The target was a YtxH domain-containing protein from Chryseobacterium.

Target sequence: MEDLADRAKEYINEKRNNDEEAQQEDWFEKVKNNAADAWDDIKDKANEAWEKTKDAAEDVKAEWNKKTN

Starting minibinder sequence: SSEKEEKRKKKIAIVKTLDIDLKKVEKIILKIIDNLKKAIKIATKKQADVLTDLARDISDDFDDIAKDINEIQIDILN

Predicted structure:
């Protein structure tokens, strides 16, 4: 009776710890990916805006067109 | 005003636009890094190390972009 109760407690604790570990890893991957994706999106939008601004500057536009044609 | 003066006024406006856009990006980056800092406080040791490296990488990327933008601003004005 006591051995069975001890084994049941150990099994329940092991299963709960595994579920908590999986939830923690899922949370971590979401936090990491959300931050990386947000930064990539901002970089892309910022680069597009800065490219348009560079085109308005005659000296910078001339150098840029030489490389991108 | 002369054509030379009009071109200089346009260059100053472009420099100001670049600065405003850079400040908008900086504000967004600070929010991203702040969220990472909050996550680091409750992460495991290994997870916190990964998130710290990510925050440092984002900050370094922004510093490189800001440096490049400042160089463009100088070139536009000079």
């Amino acid at each position: 009776m006591e051995d069975l109760a001890d084994r049941a407690k150990e099994y329940i604790n092991e299963k709960r710890n595994n579920d908590e570990e999986a939830q923690q890893e899922d949370w971590f991957e979401k936090v990491k990916n959300n931050a990386a994706d947000a930064w990539d999106d901002i970089k892309d939008k910022a680069n597009e805006a800065w490219e348009k601004t560079k085109d308005a500057a005659e000296d910078v536009k001339a150098e840029w067109n030489k490389k991108t044609n | 005003s002369s054509e030379k003066e009009e071109k200089r006024k346009k260059k100053i406006a472009i420099v100001k636009t670049l600065d405003i856009d850079l400040k908008k990006v900086e504000k967004i980056i600070l929010k991203i890094i702040d969220n990472l800092k909050k996550a680091i406080k409750i992460a495991t040791k290994k997870q916190a190390d990964v998130l710290t490296d990510l925050a440092r990488d984002i900050s370094d990327d922004f510093d490189d972009i800001a440096k490049d933008i400042n160089e463009i601003q100088i070139d536009i004005l000079n």

All structures and binding outcomes described here were predicted computationally, and none was measured.

Ile14→Gln was examined in the starting design. Predicted binding was diminished by it. Ile14, in binder helix 1, had rested against target Thr53, Ala56 and Ala57, whereas the mutant could not be placed reliably on the target. A polar amide probably suited this largely nonpolar patch poorly. The starting design remained the current lead.

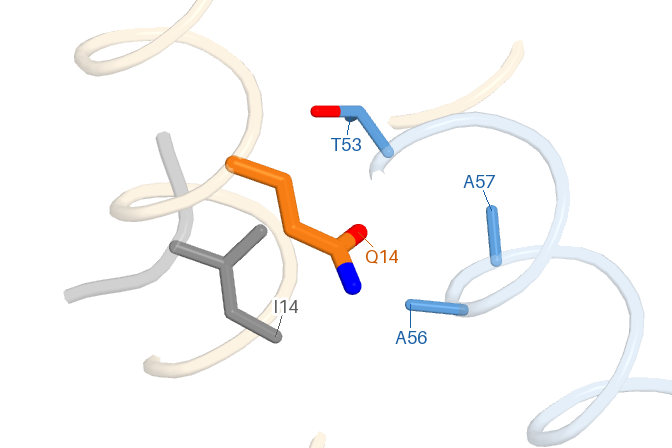
Ile14→Gln is shown with the old side chain in gray, the new one in orange, and target Thr53, Ala56 and Ala57 in blue. In every panel, a dashed line is a polar contact in that particular model; the discussion ignores those that don't recur across predictions.

Phe62→Ile severely impaired predicted binding. Phe62, in binder helix 2, had only grazed target Trp39, yet the mutant had no well-defined binding mode. So slight a contact did not explain the loss, although the ring may have supported the binder's own fold.

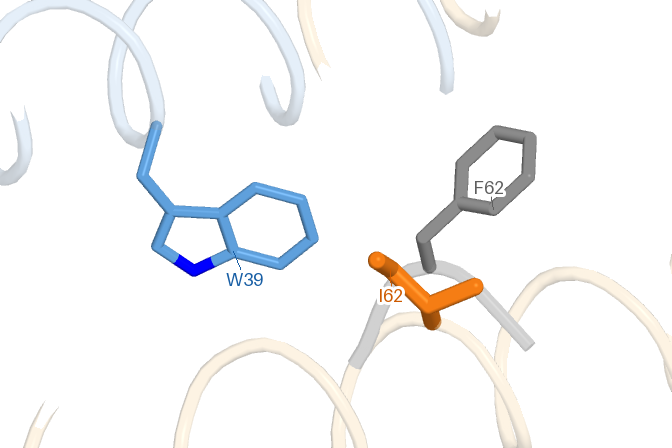
Phe62→Ile is shown with target Trp39, the old binder overlaid on the new pose.

When Val25→Ala + Ile28→Arg + Leu36→Gln + Leu51→Asp were introduced, predicted binding went down. In binder helix 1, Val25 and Ile28 had contacted target Ile42, and Leu36 target Ala35. In helix 2, Leu51 had met target Phe28, Val31 and Lys32. No dependable complex was obtained, plausibly because nonpolar contacts had been shortened or made polar, but no single substitution could be blamed.

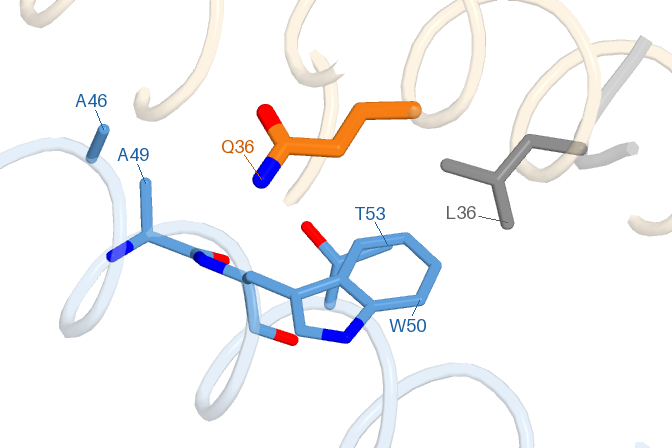
Leu36→Gln is shown with target Ala46, Ala49, Trp50 and Thr53, the old binder overlaid on the new pose.

Leu36→Lys was tested on its own. Predicted binding was greatly diminished. The leucine had lain against target Ala35, and with lysine the binder's placement became uncertain. An alanine methyl group offers nothing to offset a buried charge, which may account for the loss.

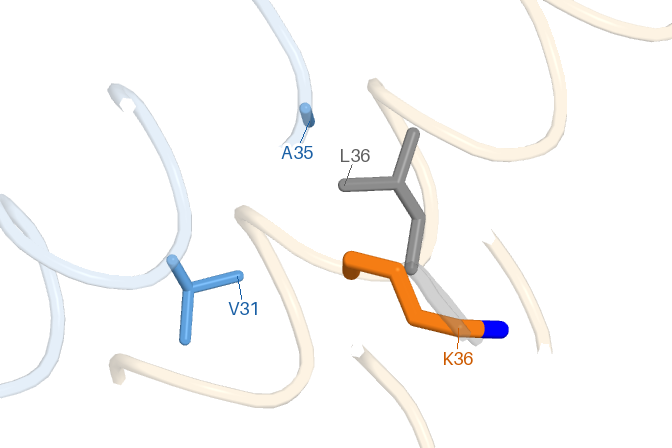
Leu36→Lys is shown with target Val31 and Ala35.

Ile58→Val weakened modelled binding. Ile58, in binder helix 2, had packed against target Trp39, and the mutant gave no reliable pose. Valine is similarly branched but one carbon smaller, suggesting that the extra reach toward the indole ring mattered.

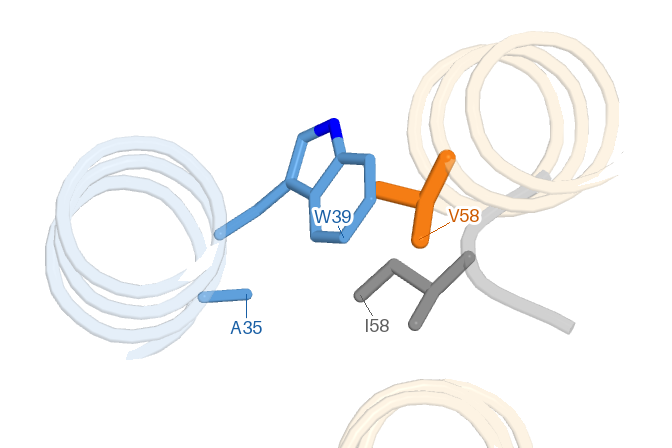
Ile58→Val is shown with target Ala35 and Trp39.

With Ile14→Leu, predicted binding went up. Leucine kept the contacts with target Thr53, Ala56 and Ala57, while binder Lys11, Asp21 and Val25 gained contacts with target Val60, Trp50 and Trp39, respectively. Unlike glutamine, leucine preserved the nonpolar character of the site, and its different branching may have let helix 1 settle more closely. This mutant became the current lead.

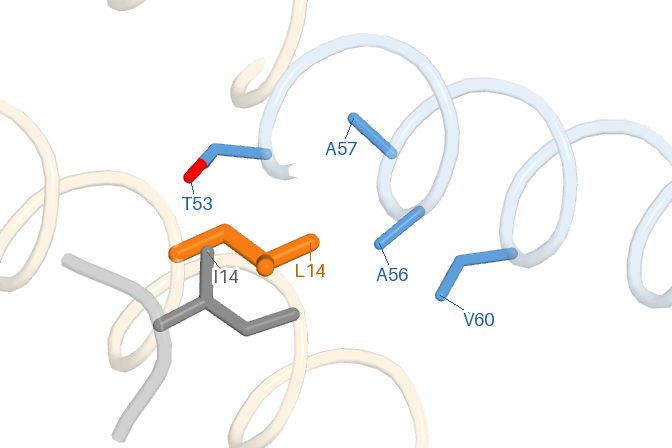
Ile14→Leu is shown with target Thr53, Ala56, Ala57 and Val60.

Ala43→Val was examined in that background. Predicted binding was sharply reduced. Ala43, in the loop between the binder helices, had sat against target Trp27, and the mutant could not be positioned with confidence. The site probably had little room for more than a methyl group.

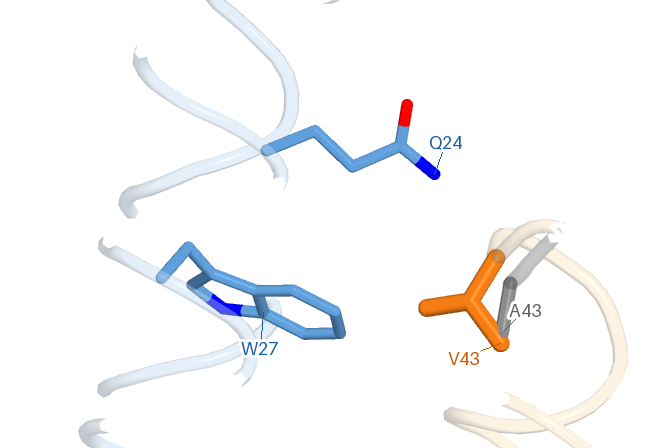
Ala43→Val is shown with target Gln24 and Trp27, the old binder overlaid on the new pose.

Ile76→Leu greatly impaired computed binding. Ile76, near the end of binder helix 2, had contacted target Ala57, and leucine yielded no convincing complex. Side-chain shape may have mattered, but this contact did not readily explain so large an effect from an isomer.

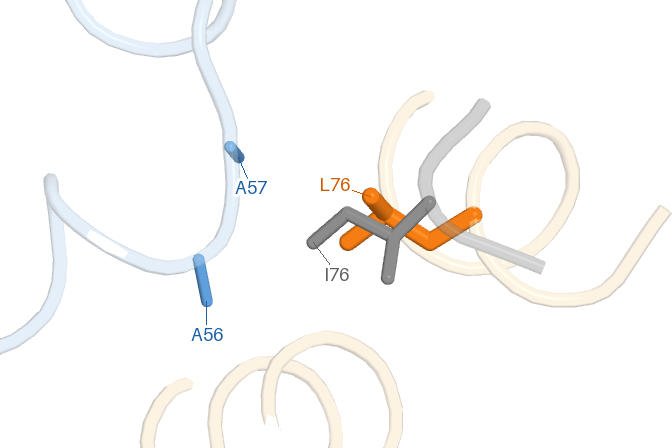
Ile76→Leu is shown with target Ala56 and Ala57, the old binder overlaid on the new pose.

When Leu18→Lys was made, predicted binding fell steeply. Leu18, in binder helix 1, had covered target Trp50 and Thr53, whereas the mutant's binding mode was unresolved. As at binder position 36, the likely cost was that of bringing a charge into a nonpolar contact.

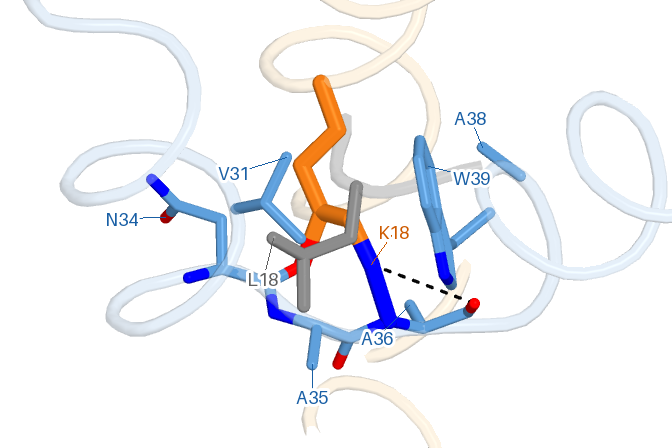
Leu18→Lys is shown with target Val31, Ala35, Ala38 and Trp39, the old binder overlaid on the new pose.

Asp61→Ile was assessed next. Predicted binding was strongly diminished. Asp61, in binder helix 2, had packed against and hydrogen-bonded to target Trp39, and had formed a salt bridge with target Lys43. The mutant lacked a trustworthy pose, presumably because isoleucine can neither accept a hydrogen bond from the indole nor pair with a charge.

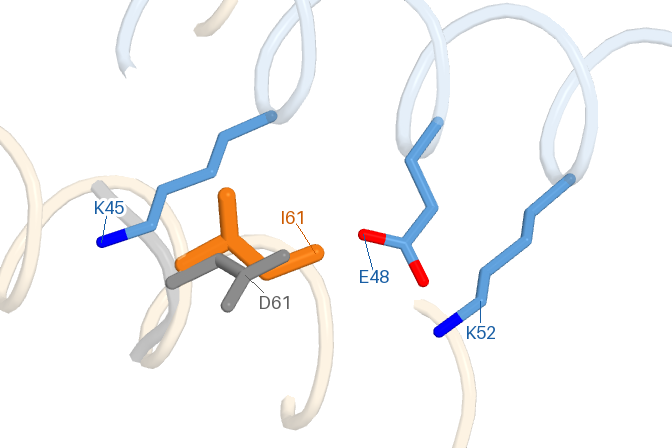
Asp61→Ile is shown with target Lys45, Glu48 and Lys52, the old binder overlaid on the new pose.

Lys11→Arg did not appreciably move predicted binding. Both residues reached from binder helix 1 to target Val60, probably through their aliphatic stems, and both carry a positive charge. The substitution was not carried forward.

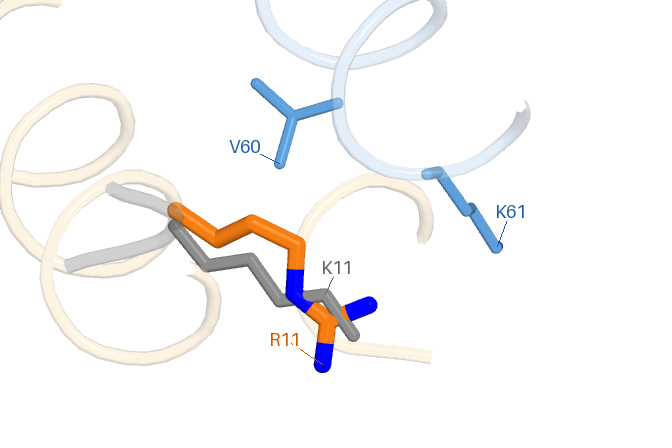
Lys11→Arg is shown with target Val60 and Lys61.

With Asp21→Leu + Leu22→Met + Ala39→Arg + Asp75→Ser, modelled binding dropped sharply. Binder Asp21 and Leu22 had contacted target Trp50, binder Ala39 had met target Trp27, and binder Asp75 had formed a salt bridge with target Lys61. No reliable complex emerged. Crowding by arginine and loss of the salt bridge were both plausible causes, but the substitutions were not tested separately.

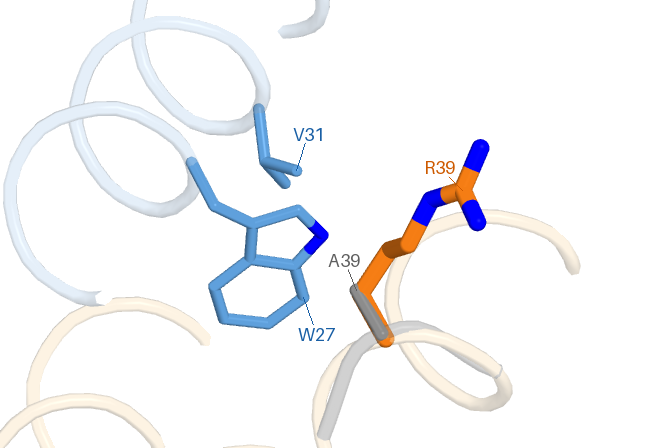
Ala39→Arg is shown with target Trp27 and Val31, the old binder overlaid on the new pose.

Lys7→Leu was then examined. Predicted binding was enhanced by it. Lys7, early in binder helix 1, had contacted target Glu63 and Trp64, forming a salt bridge with the former, but lay near the like charge of target Lys67. Leucine packed against all three, and the backbone of binder Ile42 gained a hydrogen bond to target Gln24. Relief of repulsion and nonpolar packing apparently outweighed the lost salt bridge. This mutant became the current lead.

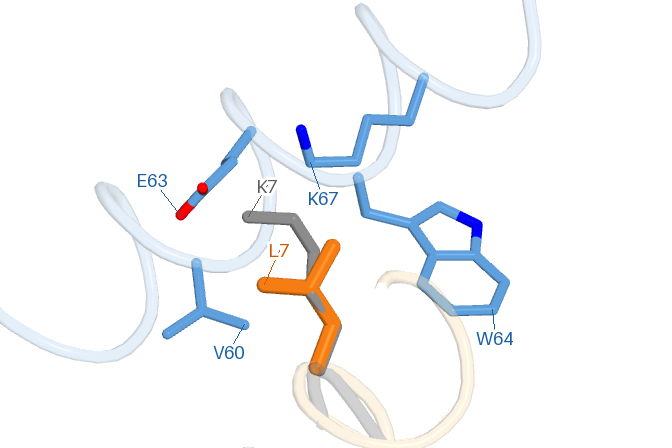
Lys7→Leu is shown with target Val60, Glu63, Trp64 and Lys67.

Leu7→Phe + Lys11→Ile + Ala39→Met + Ile65→Trp severely impaired predicted binding. In binder helix 1, Leu7 had contacted target Glu63, Trp64 and Lys67, Lys11 target Val60 and Trp64, and Ala39 target Trp27. In helix 2, Ile65 had lain among target Trp39, Lys43 and Trp50. The mutant could not be placed with any certainty. Added bulk may have overfilled the interface, although the individual effects were unknown.

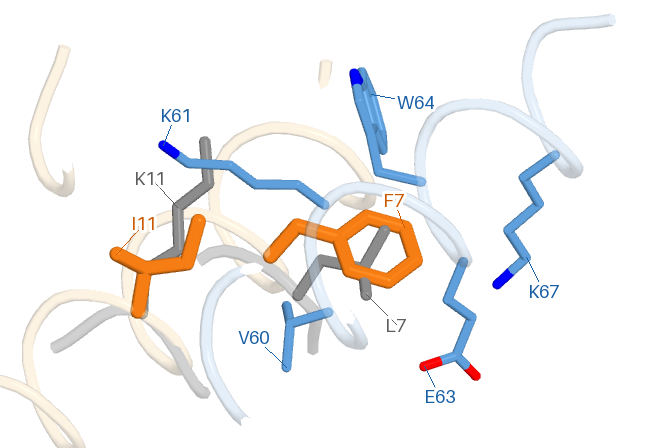
Leu7→Phe + Lys11→Ile are shown with target Val60, Lys61, Glu63, Trp64 and Lys67.

When Lys4→Leu + Ile28→Gly + Ile29→Tyr + Asp68→Asn were introduced, predicted binding rose. In binder helix 1, Leu4 retained the contacts with target Trp64 and Thr68, and Tyr29 the contact with target Trp39. Binder Gly28 scarcely reached target Ile42, binder Leu22 lost contact with target Trp50, and binder position 68 made no persistent contact before or after. Leucine may have suited the target Trp64 ring better than lysine, but the contacts did not clearly explain the gain, and no substitution could be credited alone. All four were carried into the current lead.

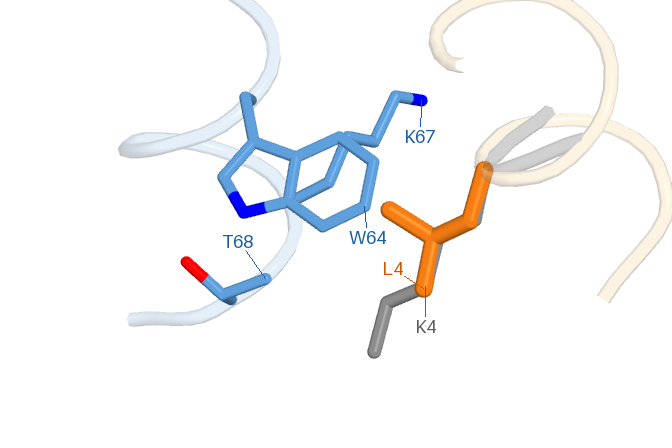
Lys4→Leu is shown with target Trp64, Lys67 and Thr68.

Ile42→Gln was examined at the end of binder helix 1. Predicted binding was essentially unaffected. Glutamine still lay against target Trp27 and kept the hydrogen bond to target Gln24, which came from the binder backbone and so required no particular side chain. Binder Arg8 gained contact with target Trp64, while binder Gln47 lost its hydrogen bond to the target Gln24 backbone. The current lead was retained.

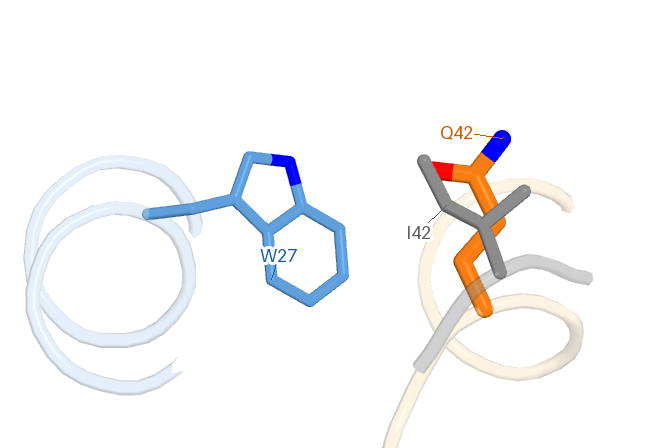
Ile42→Gln is shown with target Trp27.

Ala43→Trp greatly weakened predicted binding. The new ring reached target Phe28 as well as Trp27, but binder Ala39 lost contact with target Trp27. The hydrogen bonds from the binder Ile42 backbone to target Gln24, and from binder Gln47 to the target Gln24 backbone, also disappeared. Together with the valine mutant, this suggested that extra bulk in the loop displaced neighbouring contacts.

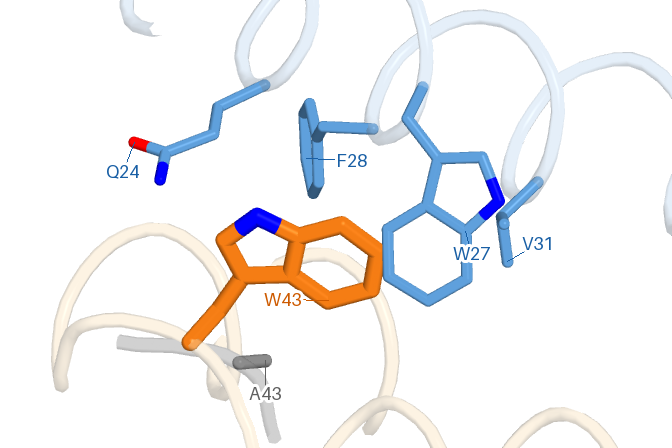
Ala43→Trp is shown with target Gln24, Trp27, Phe28 and Val31.

With Val15→Ala + Ile20→Lys + Tyr29→Lys + Ile42→Lys, predicted binding stayed about level. In binder helix 1, positions 15 and 20 had no consistent target contact in either form. Lys29 still met target Trp39, and Lys42 kept both the contact with target Trp27 and the backbone hydrogen bond to target Gln24. Binder Leu22 regained contact with target Trp50. The lysine stems probably supplied enough packing while leaving their charges exposed. The current lead was unchanged.

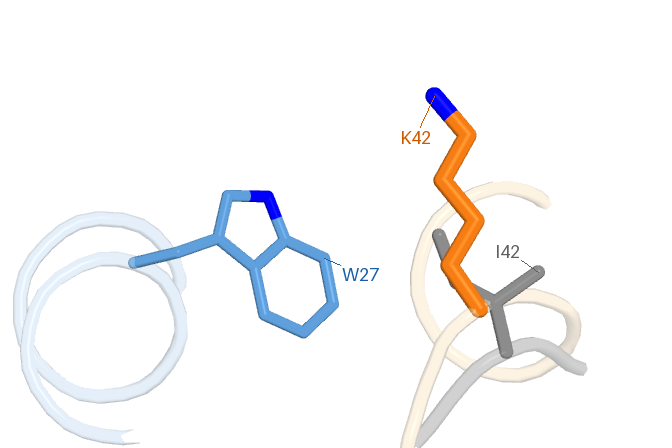
Ile42→Lys is shown with target Trp27.

The best design overall carried Lys4→Leu + Lys7→Leu + Ile14→Leu + Ile28→Gly + Ile29→Tyr + Asp68→Asn. It was predicted to bind far better than the starting design, and its interface was modelled with confidence.

Final sequence: SSELEELRKKKIALVKTLDIDLKKVEKGYLKIIDNLKKAIKIATKKQADVLTDLARDISDDFDDIAKNINEIQIDILN

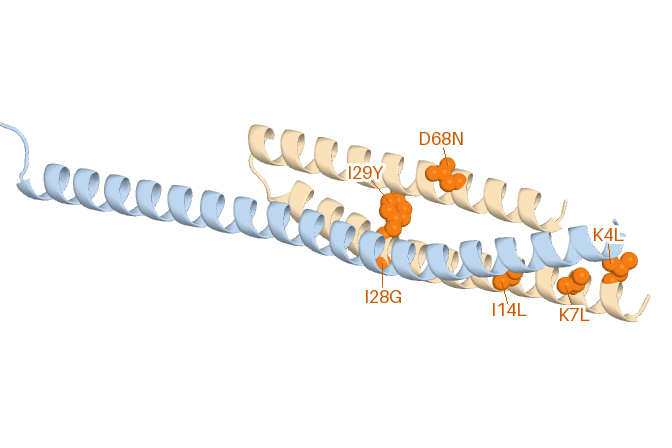
The whole final complex is shown with the target in pale blue, the binder in pale orange, and side chains that differ from the start as orange spheres.

Overall, the predictions favored a long nonpolar face, spread over both binder helices, against the target's helical stripe of tryptophans and alanines. On helix 1, this meant leucine at position 7 against target Glu63, Trp64 and Lys67, at 14 against target Thr53, Ala56 and Ala57, at 18 against target Trp50 and Thr53, and at 36 against target Ala35. Binder Leu4 was supported only as part of a combination. On helix 2, the predictions favored Ile58 and Phe62 beside target Trp39, Ile76 on target Ala57, and Asp61 as a polar partner for target Trp39 and Lys43. In the loop, they favored a small alanine at position 43 against target Trp27. Binder positions 11, 29 and 42 tolerated the long polar replacements tried. The changes to avoid in the binder were polarity or charge at 14, 18 and 36, bulk at 43, loss of the carboxylate at 61 or the ring at 62, and even the conservative exchanges to valine at 58 and leucine at 76.